Biochemist: The starting design is an antibody Fv against large ribosomal subunit protein uL24 from Candidatus Niyogibacteria, with residues numbered sequentially along each chain.

Target: MAHIIKKNDSVKILSGKNRGSVGKVLRILSKEGKVVVEGVNIIKKHRRPRRQGEKGQVVQMPSPVHFSNVMLVCPSCSKPNRVKIILDPKGRKSRVCRRCLAGIS

Starting design: VH: QVQLVQSGAEVKKTGSSVKVSCKASGYTFNRHAIHWVRQAPGQALEWMGHFVQVVLEAKYNDKFKGRVTLTVDRSMSTAYMELSSLRSEDTAMYYCKTEVNSFDYWGQGTMVTVSS VL: DIVMTQSPDSLAVSLGERATINCKSSQSLYDSDFEDDPLTWYQQKPGQPPKLLIYWGDERESGVPDRFSGSGSGTDFTLTISSLQAEDVAVYYCQNDDPNRTTFGQGTKVEIK

Backbone model:
Amino acid sequence: MAHIIKKNDSVKILSGKNRGSVGKVLRILSKEGKVVVEGVNIIKKHRRPRRQGEKGQVVQMPSPVHFSNVMLVCPSCSKPNRVKIILDPKGRKSRVCRRCLAGIS
Amino acid sequence: QVQLVQSGAEVKKTGSSVKVSCKASGYTFNRHAIHWVRQAPGQALEWMGHFVQVVLEAKYNDKFKGRVTLTVDRSMSTAYMELSSLRSEDTAMYYCKTEVNSFDYWGQGTMVTVSS
Amino acid sequence: DIVMTQSPDSLAVSLGERATINCKSSQSLYDSDFEDDPLTWYQQKPGQPPKLLIYWGDERESGVPDRFSGSGSGTDFTLTISSLQAEDVAVYYCQNDDPNRTTFGQGTKVEIK
């Protein structure tokens, strides 16, 4: 799972209040088995002032979602897919969409 | 603009071969599969095979029993379909197609007529 | 191979009336990995390559008018044209859009009555 989903992939959320949403992967948290997805699982966080005299602020930030709750969306066919790792003739790994057979970089 | 432009119509004798070209433009040729589909006059569409660009691997419809060869020339952004040992029932319109950004793009078709 | 059978072979419908085309597969098309059916509908006019209308059984391709809809699952699928227009006269094909064993229905010709 972690080897298949990468930063900047589009993913569909499979469960929870954001189920059905599609967003871009902003970060991979490999040790926790989680991803941060743009526009998904938004929380409010209080940021401490960075300089003397500045006011603290409330920002909205996406929080991590477990890998089991996301599925890669193929950029070529725009469908959620289980992707295969296939070796090219030079032995290099490629992500290949199981539906449209396009490469996913 | 994504475009697939195929070679011109062919008239062939039974037992010979035909090679149809499909020149691609407007997208990353090396990343997207090319499919070949034919249609005999008044008949249904028939899948012939596909070429998976990223792994340089072809897959064929077993119906053709090794008579079809699919290749690409990446320097020319061109895919080729060669059909050997032609029979009269191979008379058909031959299409290449690809899928890019959720859209299905077809070549204009190449009519191949096989006569004895 | 999965055989795709369409009914009827031809259909005559008055302008503005509903056209219904059925497609049956010899085996279930349901793909548990995608939790969906890879059933595609094409429209083909004389002298032109096919045009994609519907994919995954019920998803309309971009730019396709909303009078076209797909429904069904498993082995039984339907393409519906809710209000037939003159430009809808064509042959319609269903397809099992499985990259390893793709097959097409025999086609259904739709005409103006």

How does it sit?

Structural biologist: The heavy-chain CDR-H1 and CDR-H2 loops cover target Leu101 and Gly103, with CDR-H2 extending to Ile86 and Pro89, while CDR-H3 hydrogen-bonds near target Ser76. The light-chain loops face target Lys79, Arg82, Arg98 and Arg99. All structures and binding effects here are computed, and none has been tested experimentally.

Biochemist: What happens with tryptophan in place of light-chain Pro99, in CDR-L3?

Structural biologist: That mutation is computed to be unfavorable, so the starting design remains the running best. Proline rests against target Arg99 and Leu101, whereas the variant has no reliable pose. The indole may be too large for that spot.

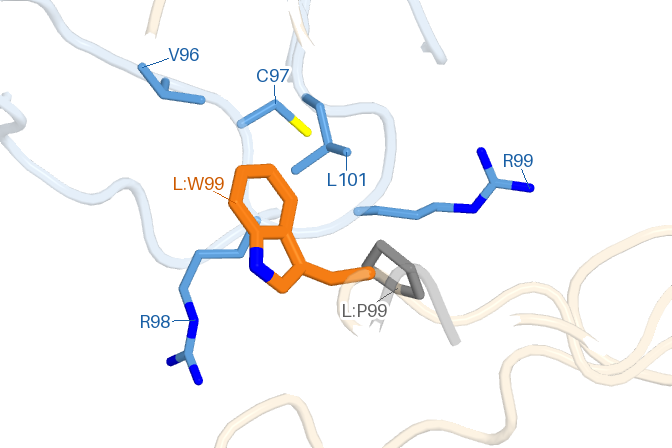
Tryptophan in place of light-chain Pro99, overlaid on the earlier pose near target Arg99 and Leu101, with the old side chain gray, the new one orange and target residues blue. Dashes in these pictures mark polar contacts in a single prediction; a bond that most other predictions lack is treated as absent in the text.

Biochemist: And aspartate in place of heavy-chain Glu99, in CDR-H3, with glycine in place of light-chain Asp97, in CDR-L3?

Structural biologist: The pair is also computed to be unfavorable and is dropped. Glu99 makes a backbone hydrogen bond with target Ser76 and touches Cys77, while Asp97 forms a salt bridge with target Arg99. The variant cannot be placed with confidence. Shortening one acid or removing the other could be responsible.

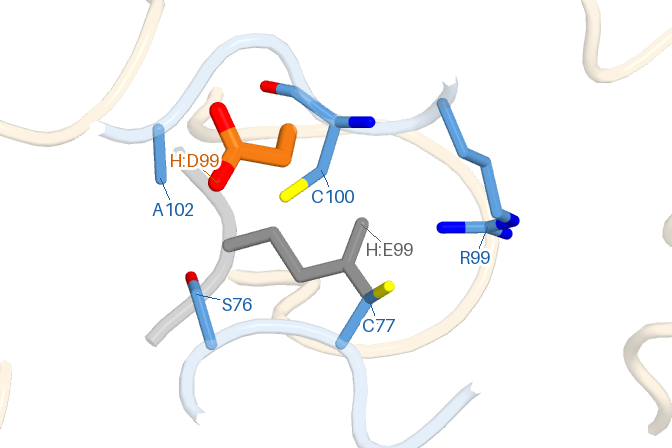
Aspartate in place of heavy-chain Glu99, overlaid on the earlier pose near target Ser76 and Cys77.

Biochemist: The next step puts isoleucine in place of heavy-chain Val52, plus threonine in place of light-chain Phe34, leucine in place of light-chain Pro38 and alanine in place of light-chain Gly57. How does it fare?

Structural biologist: Together they are computed to be favorable, giving a new running best. Ile52 in CDR-H2 keeps valine's contact with target Leu101. In CDR-L1, Phe34 lies across target Pro80, Asn81, Arg98 and Arg99, but threonine touches only Asn81, and Leu38 newly grazes Arg99. Position 57, in CDR-L2, has no lasting contact either way. Heavy-chain Val55 also reaches target Leu87, and heavy-chain Ser102 hydrogen-bonds to the target Cys77 backbone. A small polar residue may suit this charged surface better than a ring, but no single mutation can take the credit.

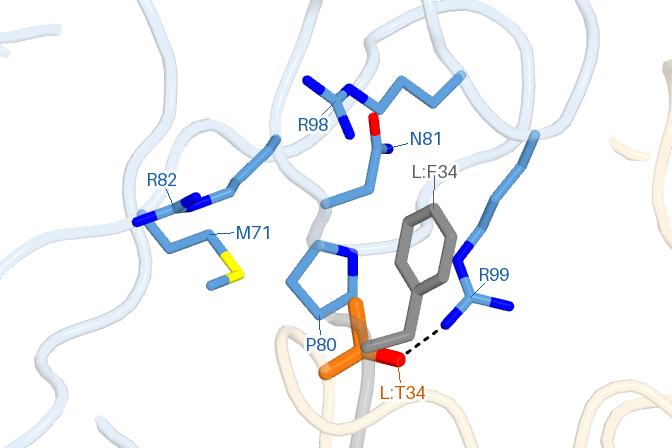
Threonine in place of light-chain Phe34, near target Pro80, Asn81, Arg98 and Arg99.

Biochemist: What about methionine in place of light-chain Glu61, with aspartate in place of light-chain Asn100?

Structural biologist: This step is computed to be favorable, and both carry forward. Asn100 in CDR-L3 only brushes target Lys84, whereas aspartate, similar in shape but negatively charged, forms a salt bridge with it. That is the likelier explanation, since neither residue at position 61 in CDR-L2 steadily touches the target, though the two mutations are not separated.

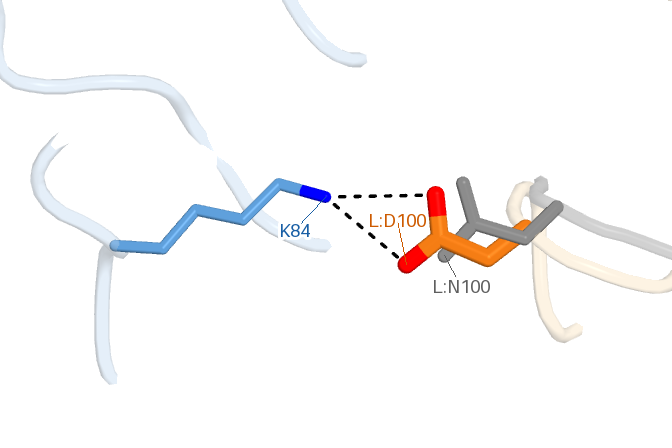
Aspartate in place of light-chain Asn100, beside target Lys84.

Biochemist: And isoleucine in place of heavy-chain Gln53, in CDR-H2?

Structural biologist: It joins the running best, as its effect is computed to be favorable. Neither side chain has a steady target contact. Elsewhere, heavy-chain Glu57 meets target Ile86 and light-chain Asp33 meets target Met71, while heavy-chain Val55 leaves target Leu87. Any benefit is probably indirect, perhaps through loop shape.

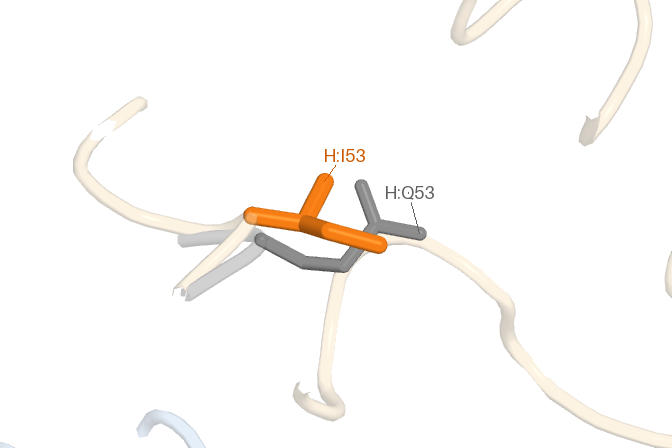
Isoleucine in place of heavy-chain Gln53, with no target residue close enough to draw.

Biochemist: What does glutamate in place of light-chain Trp56, in CDR-L2, do?

Structural biologist: The swap is computed to be favorable and is kept. Tryptophan leans on target Lys79 and Arg99, while glutamate forms salt bridges with both, suggesting that this basic patch prefers an opposite charge to aromatic bulk. Light-chain Asp33 gains a hydrogen bond to the target Arg82 backbone, and light-chain Thr34 reaches target Pro80. In exchange, heavy-chain Ser102 loses its backbone bond to target Ser76, and light-chain Tyr55 leaves Lys79.

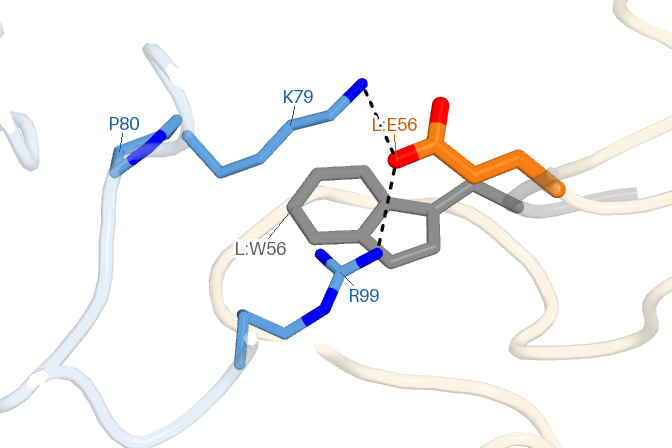
Glutamate in place of light-chain Trp56, with target Lys79, Pro80 and Arg99.

Biochemist: Now take threonine in place of both heavy-chain Val54 and Val55, isoleucine in place of heavy-chain Leu56, and aspartate in place of light-chain Thr34.

Structural biologist: That set is computed to be strongly unfavorable, leaving the running best unchanged. Thr54 adds a hydrogen bond to the target Gly103 backbone, and Ile56 stays on target Pro89. Val55 touches target Ile86 and Asp88, but Thr55 keeps only Ile86. Aspartate at 34 trades target Pro80 and an Arg99 hydrogen bond for Asn81, the Arg82 backbone and an Arg98 salt bridge. Among other shifts, heavy-chain Glu99 pairs with target Lys79, while light-chain Asp31 loses its bridge to target Arg99. Burying hydroxyls against nonpolar surface may cost more than the new bonds repay, though the blame cannot be assigned.

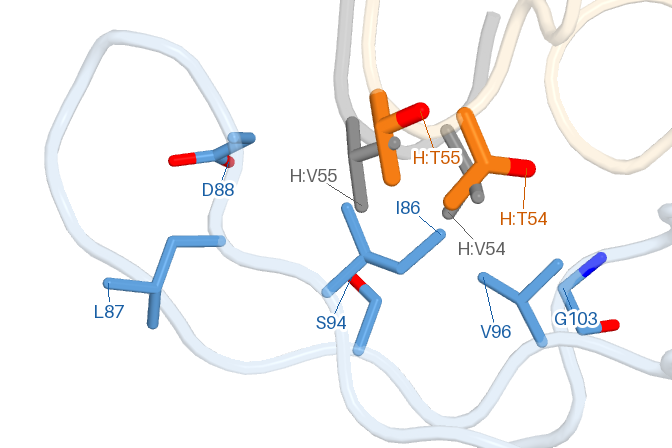
Threonine in place of heavy-chain Val54 and Val55, near target Ile86, Asp88, Val96 and Gly103.

Biochemist: How about proline in place of heavy-chain Ala58, in CDR-H2?

Structural biologist: It is computed to be about neutral and is not adopted at this step. Neither residue holds a target contact. A salt bridge appears between light-chain Glu35 and target Lys12, without a clear predicted benefit.

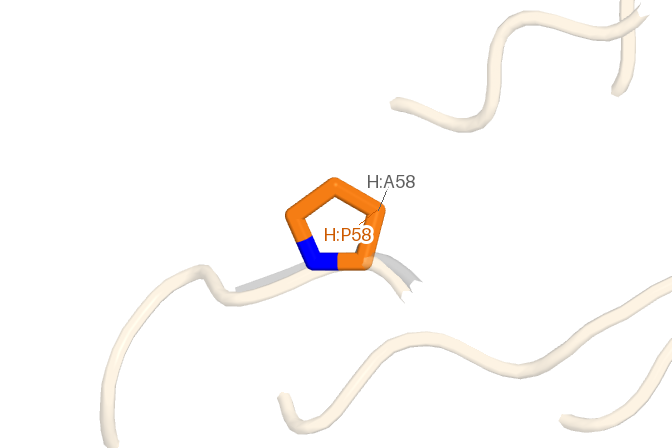
Proline in place of heavy-chain Ala58, with no target residue within drawing range.

Biochemist: And phenylalanine in place of heavy-chain Val55?

Structural biologist: This single mutation is computed to be strongly unfavorable and is discarded. Valine sits on target Ile86 and Asp88, while the ring spreads over the strand residues Lys84, Ile86, Ser94 and Val96. Heavy-chain Val54 and Arg31 gain contacts with target Val96 and Gly103, respectively, but heavy-chain Glu57 loses Ile86. Touching more of the target need not mean fitting it, and the ring may disturb how CDR-H2 sits.

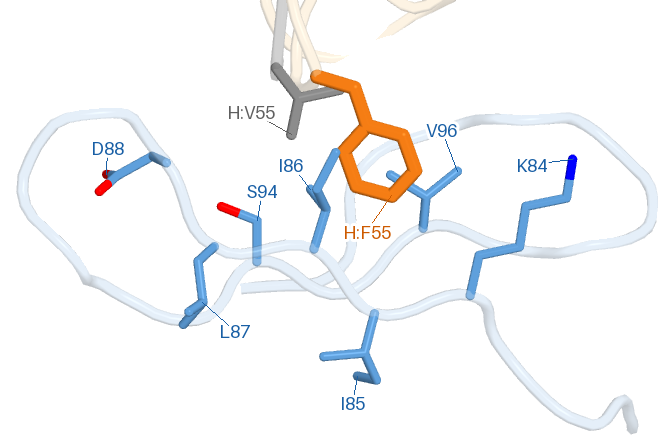
Phenylalanine in place of heavy-chain Val55, with target Lys84, Ile86, Ser94 and Val96.

Biochemist: What about lysine in place of heavy-chain Arg31, in CDR-H1?

Structural biologist: The effect is computed to be essentially neutral, so the running best stands. Both residues bond to target Gly103 backbone to backbone, which probably explains why the side chain matters little.

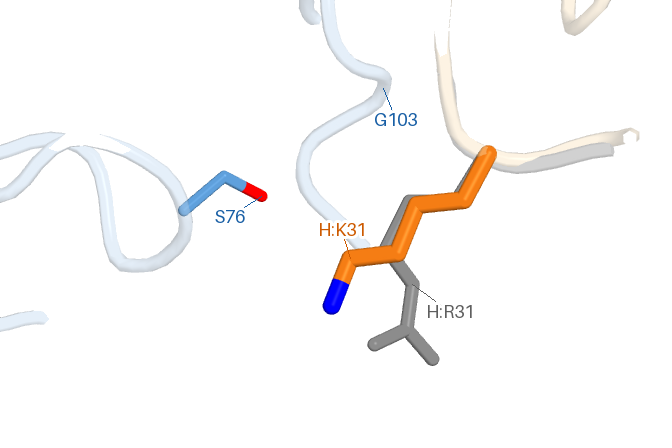
Lysine in place of heavy-chain Arg31, near target Ser76 and Gly103.

Biochemist: And leucine in place of light-chain Thr34?

Structural biologist: That too is computed to be roughly neutral, and threonine stays. Leucine keeps target Pro80 and exchanges the Arg99 hydrogen bond for contact with Lys79, while heavy-chain Ser102 regains its backbone bond to target Ser76. The gains and loss may cancel, so polarity does not seem essential here.

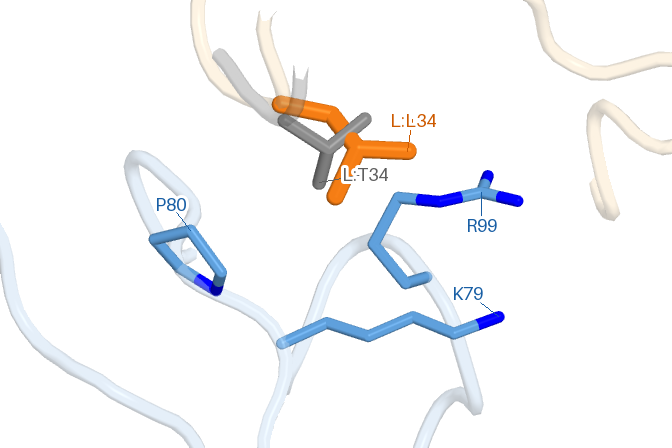
Leucine in place of light-chain Thr34, with target Lys79, Pro80 and Arg99.

Biochemist: What comes of threonine in place of heavy-chain Val54, valine in place of heavy-chain Leu56 and asparagine in place of light-chain Asp33?

Structural biologist: The trio is computed to be unfavorable and is set aside. Positions 54 and 56 still touch target Gly103 and Pro89, though heavy-chain Val55 loses target Asp88. Asp33 in CDR-L1 contacts target Met71, Asn81 and Arg82, holding the arginine by both a salt bridge and a hydrogen bond to its backbone. Asparagine retains only Met71. The lost charge is a plausible cause, although it is not isolated.

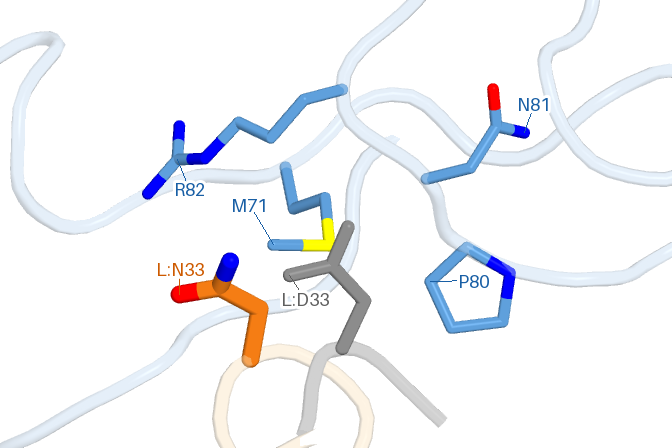
Asparagine in place of light-chain Asp33, with target Met71, Asn81 and Arg82.

Biochemist: Suppose lysine in place of heavy-chain Arg31 and proline in place of heavy-chain Ala58 come together with serine in place of light-chain Asp36, in CDR-L1?

Structural biologist: The combination is computed to be favorable and becomes the running best. Lys31 keeps the backbone bond to target Gly103, and positions 58 and 36 make no steady contact before or after. Light-chain Glu35 bridges to target Lys12, while light-chain Asp31, Thr34 and Glu56 lose their bonds to target Arg99. Each heavy-chain mutation is neutral alone, which points to Ser36 or a joint effect, but the contacts do not explain the gain.

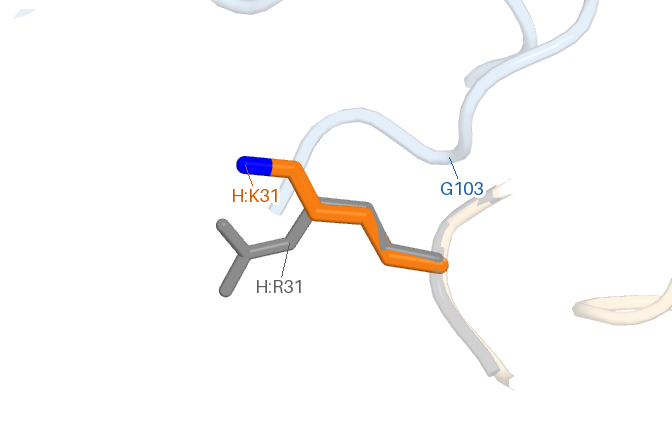
Lysine in place of heavy-chain Arg31, beside target Gly103.

Biochemist: What of methionine in place of heavy-chain Ile52, arginine in place of heavy-chain Ser102, leucine in place of light-chain Pro99 and glutamate in place of light-chain Asp100?

Structural biologist: These are computed to be unfavorable as a group, and none is kept. Met52 holds target Leu101 but exchanges Val96 for Ile86. Arg102 touches target Cys77 without serine's hydrogen bond to its backbone. Leu99 preserves contact with target Arg99 and Leu101, and Glu100 still pairs with target Lys84. Heavy-chain Glu57 and Glu99 lose target Ile86 and Cys100, respectively. The missing hydrogen bond, or added positive charge near a basic surface, could contribute.

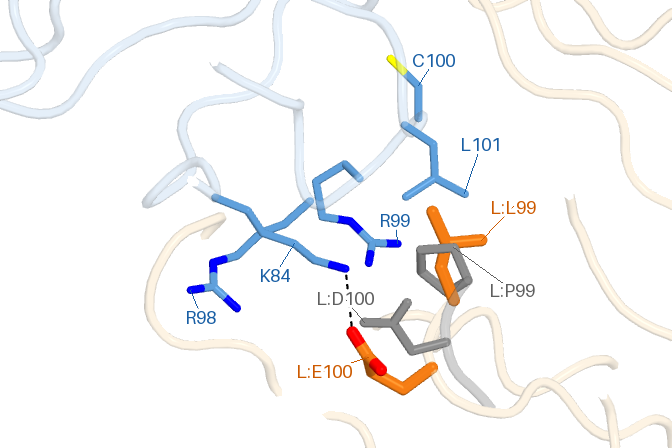
Leucine in place of light-chain Pro99 and glutamate in place of light-chain Asp100, near target Lys84, Arg99 and Leu101.

Biochemist: And arginine in place of heavy-chain Ile52, isoleucine in place of heavy-chain Val55, lysine in place of light-chain Thr34 and asparagine in place of light-chain Asp100?

Structural biologist: This step is computed to be strongly unfavorable, and the running best holds. No dependable pose emerges. In the running best, Ile52 lies on target Val96 and Leu101, Val55 lies on Ile86 and Asp88, Thr34 skims Lys79, Pro80 and Arg99, and Asp100 pairs with Lys84. Adding two positive charges and removing an acid probably suits this basic target poorly, particularly with arginine facing a hydrophobic patch.

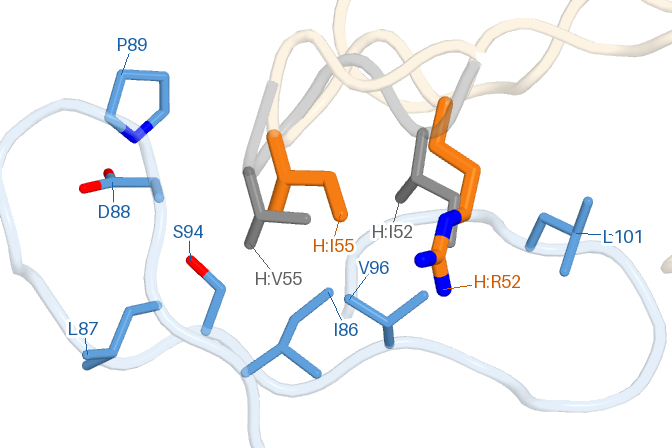
Arginine in place of heavy-chain Ile52 and isoleucine in place of heavy-chain Val55, overlaid on the earlier pose near target Ile86, Val96 and Leu101.

Biochemist: Which design is best overall?

Structural biologist: The one carrying heavy-chain Lys31, Ile52, Ile53 and Pro58, with light-chain Thr34, Ser36, Leu38, Glu56, Ala57, Met61 and Asp100. It is computed to be far more favorable than the start, with a confidently modeled interface.

Final design: VH: QVQLVQSGAEVKKTGSSVKVSCKASGYTFNKHAIHWVRQAPGQALEWMGHFIIVVLEPKYNDKFKGRVTLTVDRSMSTAYMELSSLRSEDTAMYYCKTEVNSFDYWGQGTMVTVSS VL: DIVMTQSPDSLAVSLGERATINCKSSQSLYDSDTESDLLTWYQQKPGQPPKLLIYEADERMSGVPDRFSGSGSGTDFTLTISSLQAEDVAVYYCQNDDPDRTTFGQGTKVEIK

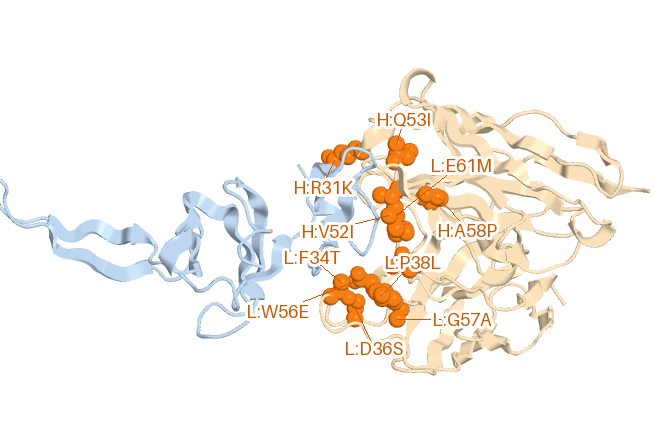
The whole final complex, with the target pale blue, the binder pale orange and side chains that differ from the start as orange spheres.

Biochemist: So what does this target want from a binder?

Structural biologist: The predictions favor a snug nonpolar patch alongside well-placed acids. Heavy-chain Ala33, His50 and Ile52 and light-chain Pro99 surround target Leu101, while heavy-chain Val54, Val55 and Leu56 cover target Gly103, Ile86 and Pro89 with modest aliphatic side chains. Heavy-chain Ser102 hydrogen-bonds to the target Cys77 backbone, and heavy-chain position 31 accepts arginine or lysine while its backbone holds Gly103. Light-chain acids meet the target's bases: Asp33 with Arg82, Glu35 with Lys12 and Arg19, Glu56 with Lys79, and Asp100 with Lys84.

The predictions disfavor large aromatics at heavy-chain 55 and light-chain 99, and prefer glutamate to tryptophan at light-chain 56. Less certainly, because those mutations come in groups, they argue against polar replacements for the CDR-H2 aliphatic residues, new positive charges at the interface, and removing acids that pair with the target's bases.